An arginine on a surface loop marks this site, offering a binder both a positive charge and a long stem to lean against. It belongs to our target, a cysteine hydrolase from a Vulcanimicrobiota bacterium, which we approach with an 84-residue minibinder. Every structure and binding effect here is computed, and only experiment could confirm them.

Target: MKGRALIIVDLQKGFLNRHTRHIRAPIERFQNGFDHVIATQYYRRPDAAMVKLLNIDGYEKGSPEAALAFRPREGALVLEKTNYSCVDAELLRRLQAWGVDEVFICGVDTDQCVLMIAADLLQNDIVPVVCENLTASAAGPEFHEAGLFLLRRLIGREQVRHVRP

Starting binder: GYEMFKNLEEMKKFLDEKIAEYRAKLDEAEENEAPDEVLDYLEDVLKGLHALRYLAKKFIADGLVDSEDALKMIFELYEEIFSN

Co-folded model of the target and the binder:
């Protein structure tokens, strides 16, 4: 099988709520099926337009809400980010070095970071697979479904999949 | 009341402490597999506390650190977090 990786998007304590907490345990099991696992960790950058426009509070390094809500498997890469996407030249170079041409995506939020990461991967000719049942939106099921609706158009209907964790 | 606070910096420190307190309560509740109703309540309190800390920080940045009106507003909203 050609190389594949998993990106676990922002599965952090502050992003868990009544709408998202159900995906944590299945993701923690699912990661064991991948040779390459990347966990993103959002941290607030005070001067960011995103922080001002969205009224983001907390998520400084070391804050309890920014802590990962799961234990990354041995060998997982933890990537810090201060914006929606983690797809930059460094990540792309790393995926190329691993021989990765397919990336599975899970975590939060379906309609924000997950959506943006999937779109960025596609635009860089990396095949995204969004794990429908391992994504969620802290804003609620309507936002999750809107995220999936757009993802099916953005990356292709067959790239939004129900997976077995 | 709000009179226990000298200014918004003291209110912010109080909110820092409350956020840490309720984060610890939520972590413990999750570890102990508390009912969804308990988790939902703690999550809602934390959401409210973060919103108030954001507001306090914004007022401080706007030069209102010693504003009695701003302090009173935030404290009244704080009390509302715990009323249903």
């Amino acid at each position: 099988m050609k190389g594949r990786a998993l990106i676990i998007v922002d599965l952090q304590k502050g992003f868990l709520n009544r709408h998202t907490r159900h995906i944590r345990a299945p993701i923690e099991r699912f990661q064991n099926g991948f040779d390459h696992v990347i966990a993103t960790q959002y941290y607030r950058r005070p001067d960011a337009a995103m922080v001002k426009l969205l009224n983001i509070d907390g998520y400084e390094k070391g804050s309890p809400e920014a802590a990962l809500a799961f234990r990354p498997r041995e060998g997982a890469l933890v990537l810090e980010k201060t914006n929606y996407s983690c797809v930059d030249a460094e990540l792309l170079r790393r995926l190329q070095a691993w021989g990765v041409d397919e990336v599975f995506i899970c975590g939060v939020d379906t309609d924000q970071c997950v959506l943006m990461i999937a779109a960025d991967l596609l635009q860089n000719d990396i095949v995204p697979v969004v794990c429908e049942n391992l994504t969620a939106s802290a804003a609620g099921p309507e936002f999750h479904e809107a995220g999936l609706f757009l993802l099916r158009r953005l990356i292709g209907r067959e790239q939004v999949r129900h997976v077995r964790p | 009341g709000y009179e226990m606070f000298k200014n918004l910096e003291e209110m912010k420190k109080f909110l820092d402490e409350k956020i840490a307190e309720y984060r610890a309560k939520l972590d413990e509740a999750e570890e102990n597999e508390a009912p969804d109703e308990v988790l939902d309540y703690l999550e809602d309190v934390l959401k409210g506390l973060h919103a108030l800390r954001y507001l306090a920080k914004k007022f401080i940045a706007d030069g209102l650190v010693d504003s009695e009106d701003a302090l009173k507003m935030i404290f009244e909203l704080y009390e509302e977090i715990f009323s249903n």

That arginine is R18. Along with the target's helical R21, it faces acidic residues on the binder's second helix. Farther along that helix, the binder's H50, R53, Y54 and K57 gather around the target's loop residue D57, while the first helix reaches the target's K13 and P64. Each mutant is made from the best design so far, the baseline, and compared with it.

Problem. What do L39D and K57N do to the binder's affinity for the target?

Solution. They lower the predicted affinity. On the second helix, L39 rests against the target's R21, which aspartate only grazes despite its opposite charge. The binder's K57 forms salt bridges with the target's D57 and E60, and the short, neutral asparagine keeps neither. Either loss could be responsible, and the starting design remains the baseline.

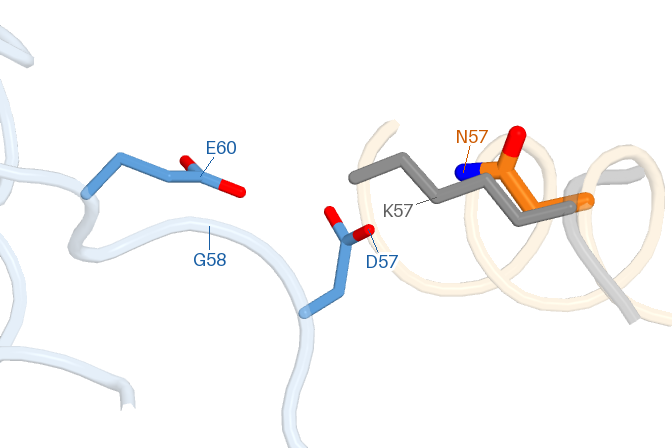
K57N beside the target's D57, G58 and E60, with the old side chain gray, the new one orange and target residues blue. Here and below, any dashes link polar atoms that lie close in one sampled model; the text counts only contacts that most of the models share.

Problem. Do D40N and L52A make this a weaker binder?

Solution. No, it is predicted to be stronger. D40 pairs with the target's R18 and R21; neutral N40 gives up both salt bridges but still leans on R18 and gains a backbone hydrogen bond to it. The binder's E43 picks up R18, and its E30 replaces D36 as a partner of R21. Position 52 has no lasting target contact either way. The rearranged charge pairs may explain the gain, though neither mutation is tested alone. Both enter the baseline.

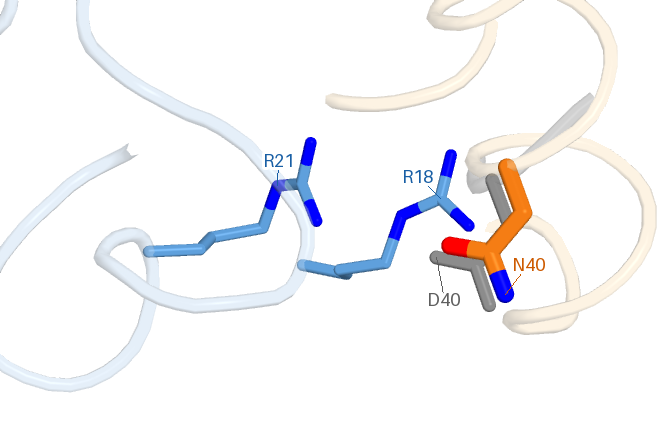
D40N with the target's R18 and R21.

Problem. Does the N40Q, Y54Q mutant outperform the baseline at binding?

Solution. No, it is predicted to fall far short. Q40 still lies against the target's R18 but lacks the backbone hydrogen bond. Y54 hydrogen-bonds to the target's N55 and covers both N55 and D57, whereas Q54 touches only D57. A flexible amide is probably a poor substitute for a broad ring tipped with a hydroxyl.

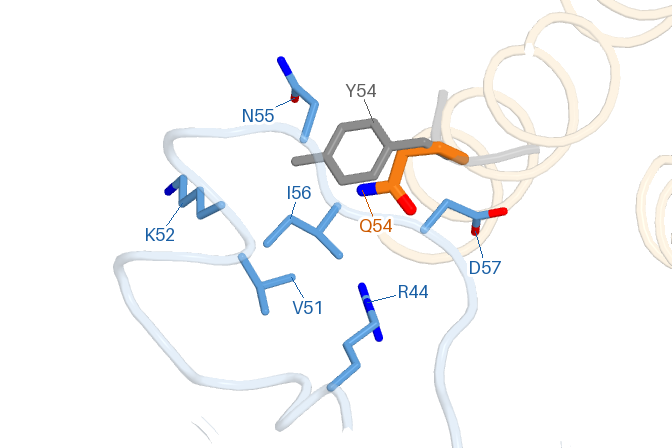
Y54Q among the target's R44, V51, K52, N55, I56 and D57.

Problem. What consequence do E30Y and D44H have for binding?

Solution. Modelled binding becomes weaker. On the first helix, Y30 trades a salt bridge with the target's R21 for contact with its L16. H44 loses the aspartate's bridge to the target's R18, which also loses its bonds to the binder's N40 and E43. The binder's D36 and N40 now engage R21, but that apparently does not make up for neglecting R18.

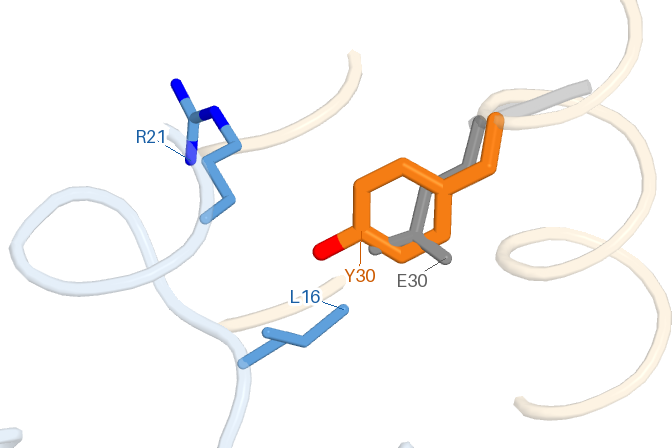
E30Y near the target's L16 and R21.

Problem. What do D27F and E43Q do to affinity?

Solution. They reduce it in the prediction. F27 replaces a salt bridge to the target's K13 with packing against its K13, P64 and E65. E43 pairs with both target arginines and touches N17, while Q43 keeps just a hydrogen bond to R18. The binder shifts, and its L39 leaves R21. With the whole pose moving, we cannot assign the cost to one mutation.

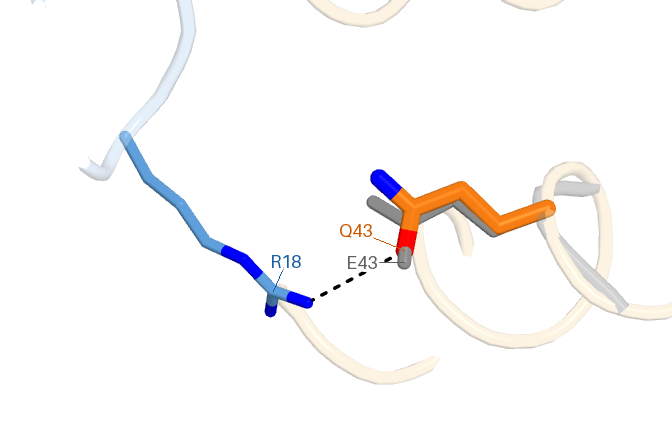
E43Q and the target's R18, with the old binder overlaid on the new pose.

Problem. Do D44Y and K57Y weaken the binder?

Solution. Yes, predicted binding is far weaker, and no reliable pose emerges. In the baseline, D44 pairs with the target's R18, and K57 with the target's D57 and E60. Tyrosine supplies neither charge, so the second helix plausibly loses two widely spaced anchors at once.

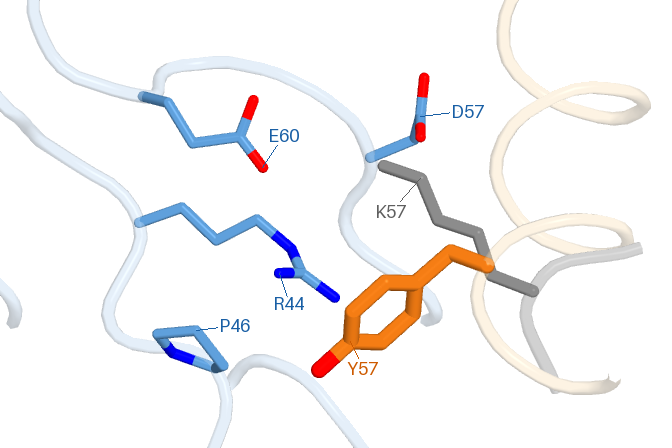
K57Y with the target's R44, P46, D57 and E60.

Problem. Does the E30T, E43T, Y54K mutant bind better than the baseline?

Solution. No, it is expected to do much worse, and its placement is too uncertain to read contacts from. The mutations remove two acids serving the target's R21, one also serving R18, along with the ring on the target's N55 and D57. We cannot tell which of the three matters most.

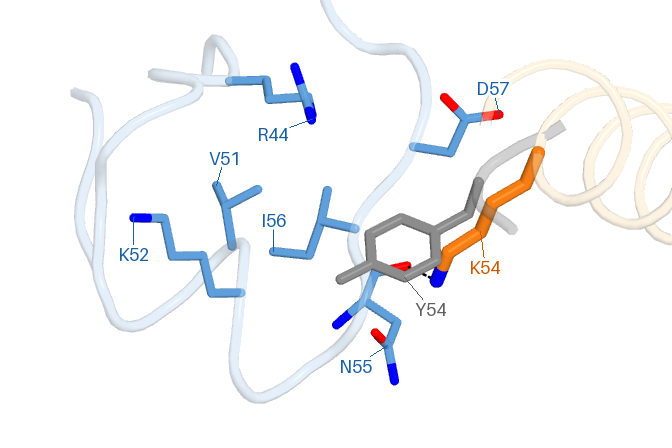
Y54K alongside the target's R44, V51, K52, N55, I56 and D57.

Problem. How do I19V, E30Q and N40G affect binding?

Solution. Computed binding weakens. On the first helix, V19 loses a marginal touch on the target's D57, and Q30 drops the salt bridge to its R21, which the binder's D36 takes over. G40 keeps the backbone hydrogen bond to the target's R18 but has no side chain to rest against it, and the binder's E43 loses its R18 bridge. Thinner support for that arginine may be part of the cost.

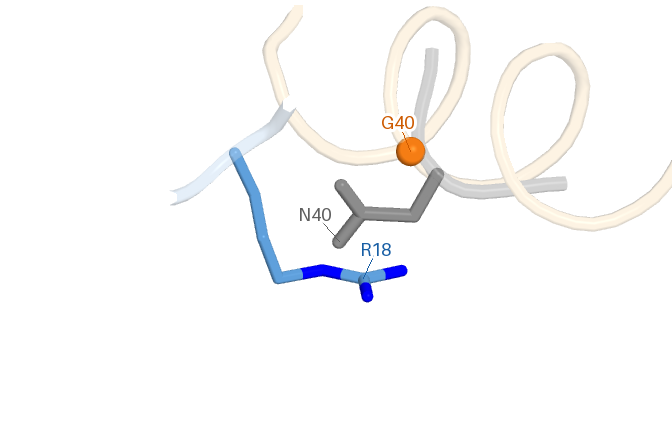
N40G next to the target's R18.

Problem. What happens to affinity with N40D, D44E and A52L?

Solution. It is predicted to fall. Positions 40 and 52 revert to their starting residues, and L52 remains away from the target. D40 leans on the target's R18 without the backbone hydrogen bond, while E44 and the binder's E43 make no salt bridge to it. Glutamate has the same charge as aspartate, so position 44 may depend on reach as well.

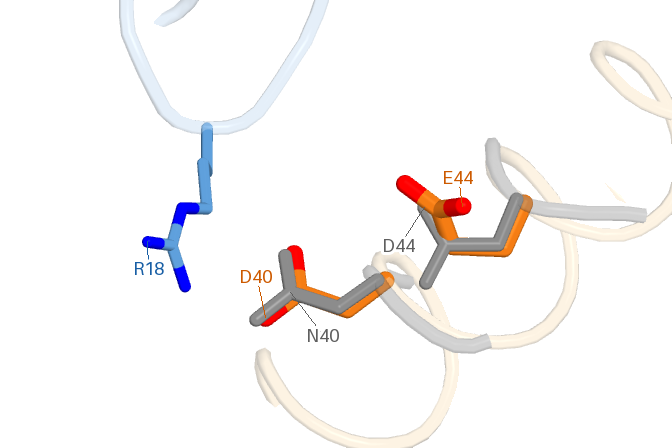
N40D and D44E around the target's R18.

Problem. Do E43L, D44E and R53Y make a weaker binder?

Solution. Yes, far weaker by prediction, with no dependable pose. Leucine removes a charge facing the target's R18 and R21, glutamate lengthens another partner of R18, and tyrosine removes a salt bridge to the target's D57. Disturbing both charged patches together is a likely cause.

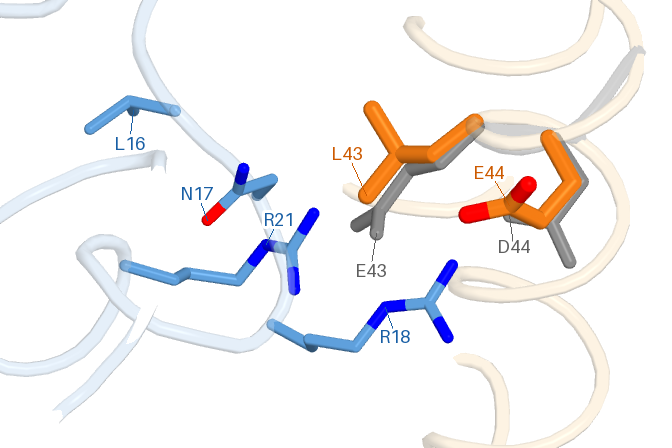
E43L and D44E by the target's L16, N17, R18 and R21, with the mutant overlaid on the earlier design's pose.

Problem. Does the I19N, E43Q mutant outperform the baseline?

Solution. No, its predicted binding is much poorer, and it finds no convincing position. Q43 cannot form the glutamate's salt bridges to the target's arginines, yet an earlier mutant carrying it still docks. I19 only brushes the target's D57, so contacts explain little there; a polar asparagine might instead unsettle the binder's own helix packing.

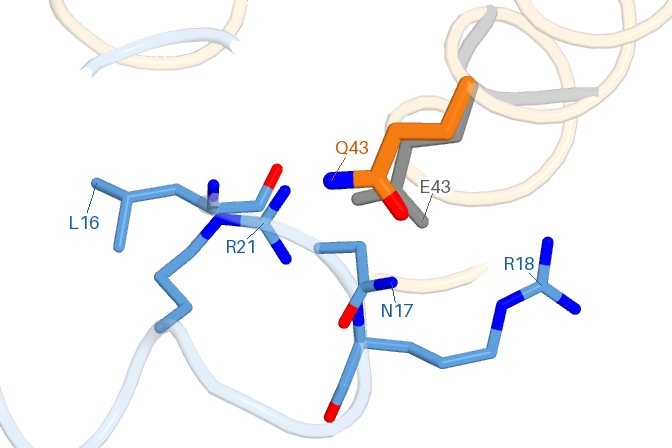
E43Q by the target's L16, N17, R18 and R21, with the mutant superimposed on the earlier design's pose.

Problem. What consequence do N40I and E43Y have for binding?

Solution. Modelled binding becomes far weaker, and the pose is uncertain. In the baseline, both positions hydrogen-bond with the target's R18, and E43 also pairs with its R21. A branched hydrocarbon and a large ring may be hard to fit together against this polar stretch.

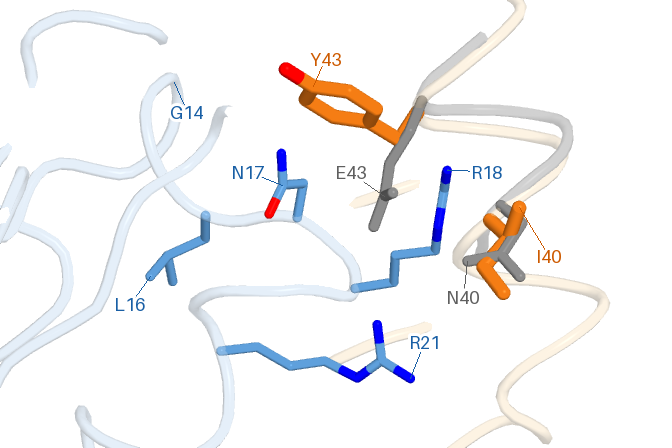
E43Y and N40I with the target's G14, L16, N17, R18 and R21.

Problem. What do R23W and L77I do to affinity?

Solution. They raise the predicted affinity. On the first helix, R23 lies against the target's P64 and E65; tryptophan keeps both and extends over its K13 and G14. A flat ring suits a surface made of proline, glycine and a lysine stem. The binder's E30 moves from the target's R21 to R24, D36 and N40 engage R21, and N40 and E43 each lose a bond to R18. Position 77, on the third helix, has no lasting target contact, so tryptophan is the likelier, though unproven, source of the gain. Both mutations join the baseline.

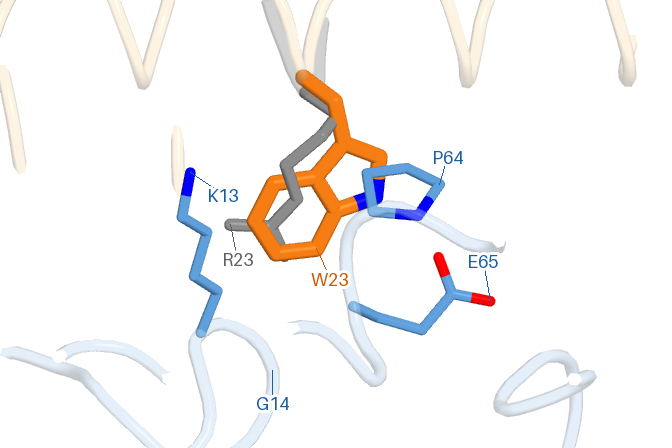
R23W against the target's K13, G14, P64 and E65.

Problem. Do D16S and E33G make this a weaker binder?

Solution. No, predicted binding is about the same. Neither position 16, on the first helix, nor position 33, in the following loop, holds onto the target before or after. The binder's K57 loses its bridge to the target's E60, suggesting that this pair is dispensable. The baseline stands.

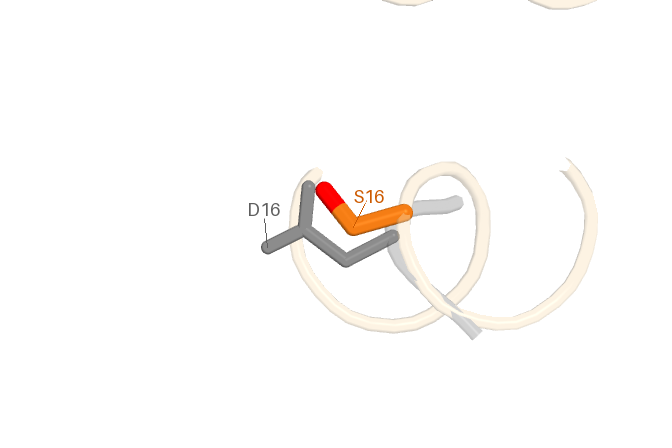
D16S, with no target residue close enough to be drawn.

Problem. Does the N32E, R53K mutant beat the baseline?

Solution. No, it is predicted to bind far worse. Position 32, on the first helix, stays clear of the target. R53 lies along the target's D57 and pairs with it, but K53 makes no lasting contact, and the binder's H50 also loses the target's D57 and E65. Charge alone seems insufficient: arginine's longer reach and flat, multiply hydrogen-bonding tip probably help organize this cluster.

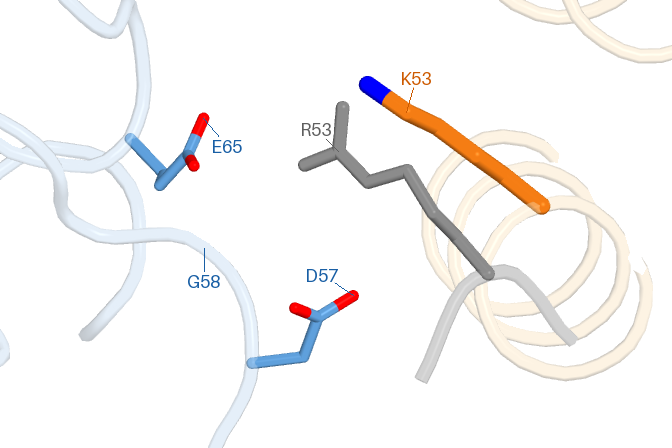
R53K near the target's D57, G58 and E65.

Problem. How do E43T, F59Y and E80K change binding?

Solution. Binding is predicted to strengthen. T43 gives up the glutamate's salt bridge to the target's R21 and hydrogen bond to the R18 backbone, only skimming L16, N17 and R21. Positions 59 and 80, on the second and third helices, have no lasting target contact. The binder's D36 and K57 also lose bridges to the target's R21 and E60, respectively. The contacts do not explain the gain. E43T also appears in an earlier, much weaker mutant, so its value may depend on its surroundings. All three mutations are kept.

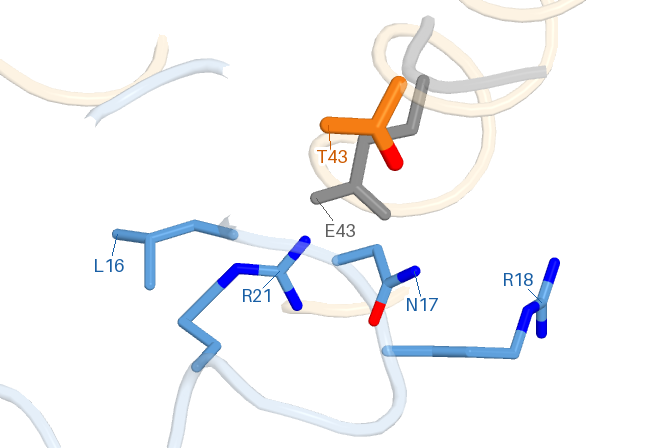
E43T beside the target's L16, N17, R18 and R21.

This mutant is the best overall. It carries R23W, D40N, E43T, L52A, F59Y, L77I and E80K, has a confidently modelled interface, and is predicted to bind far better than the starting design.

Final binder: GYEMFKNLEEMKKFLDEKIAEYWAKLDEAEENEAPDEVLNYLTDVLKGLHAARYLAKKYIADGLVDSEDALKMIFEIYEKIFSN

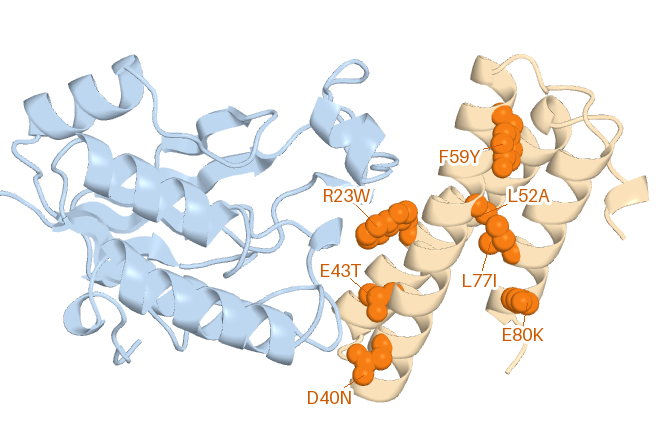
The whole final complex, with the target pale blue, the binder pale orange and side chains that differ from the start as orange spheres.

What, then, does this target want? The predictions favor three areas of contact. Around the target's D57, they favor the binder's H50 for hydrogen bonding, R53 and K57 for positive charge, and Y54 for a ring that also bonds to the target's N55. At the target's R18 and R21, they favor a short acid at binder position 44, a small neutral amide at 40 and leucine at 39, while position 43 can do without its charge and take a small threonine. Over the target's K13, G14, P64 and E65, they favor a broad aromatic at binder position 23, with D27 nearby to pair with K13.

They disfavor mutants that replace the ring at 54, remove the charge at 57, or put bulky residues at 40, 43 and 44. Even lysine for R53 and glutamate for D44 lose their modelled salt bridges. Because the mutations come in groups, each preference is an inference, but together they suggest that a side chain's shape and reach matter here as much as its charge.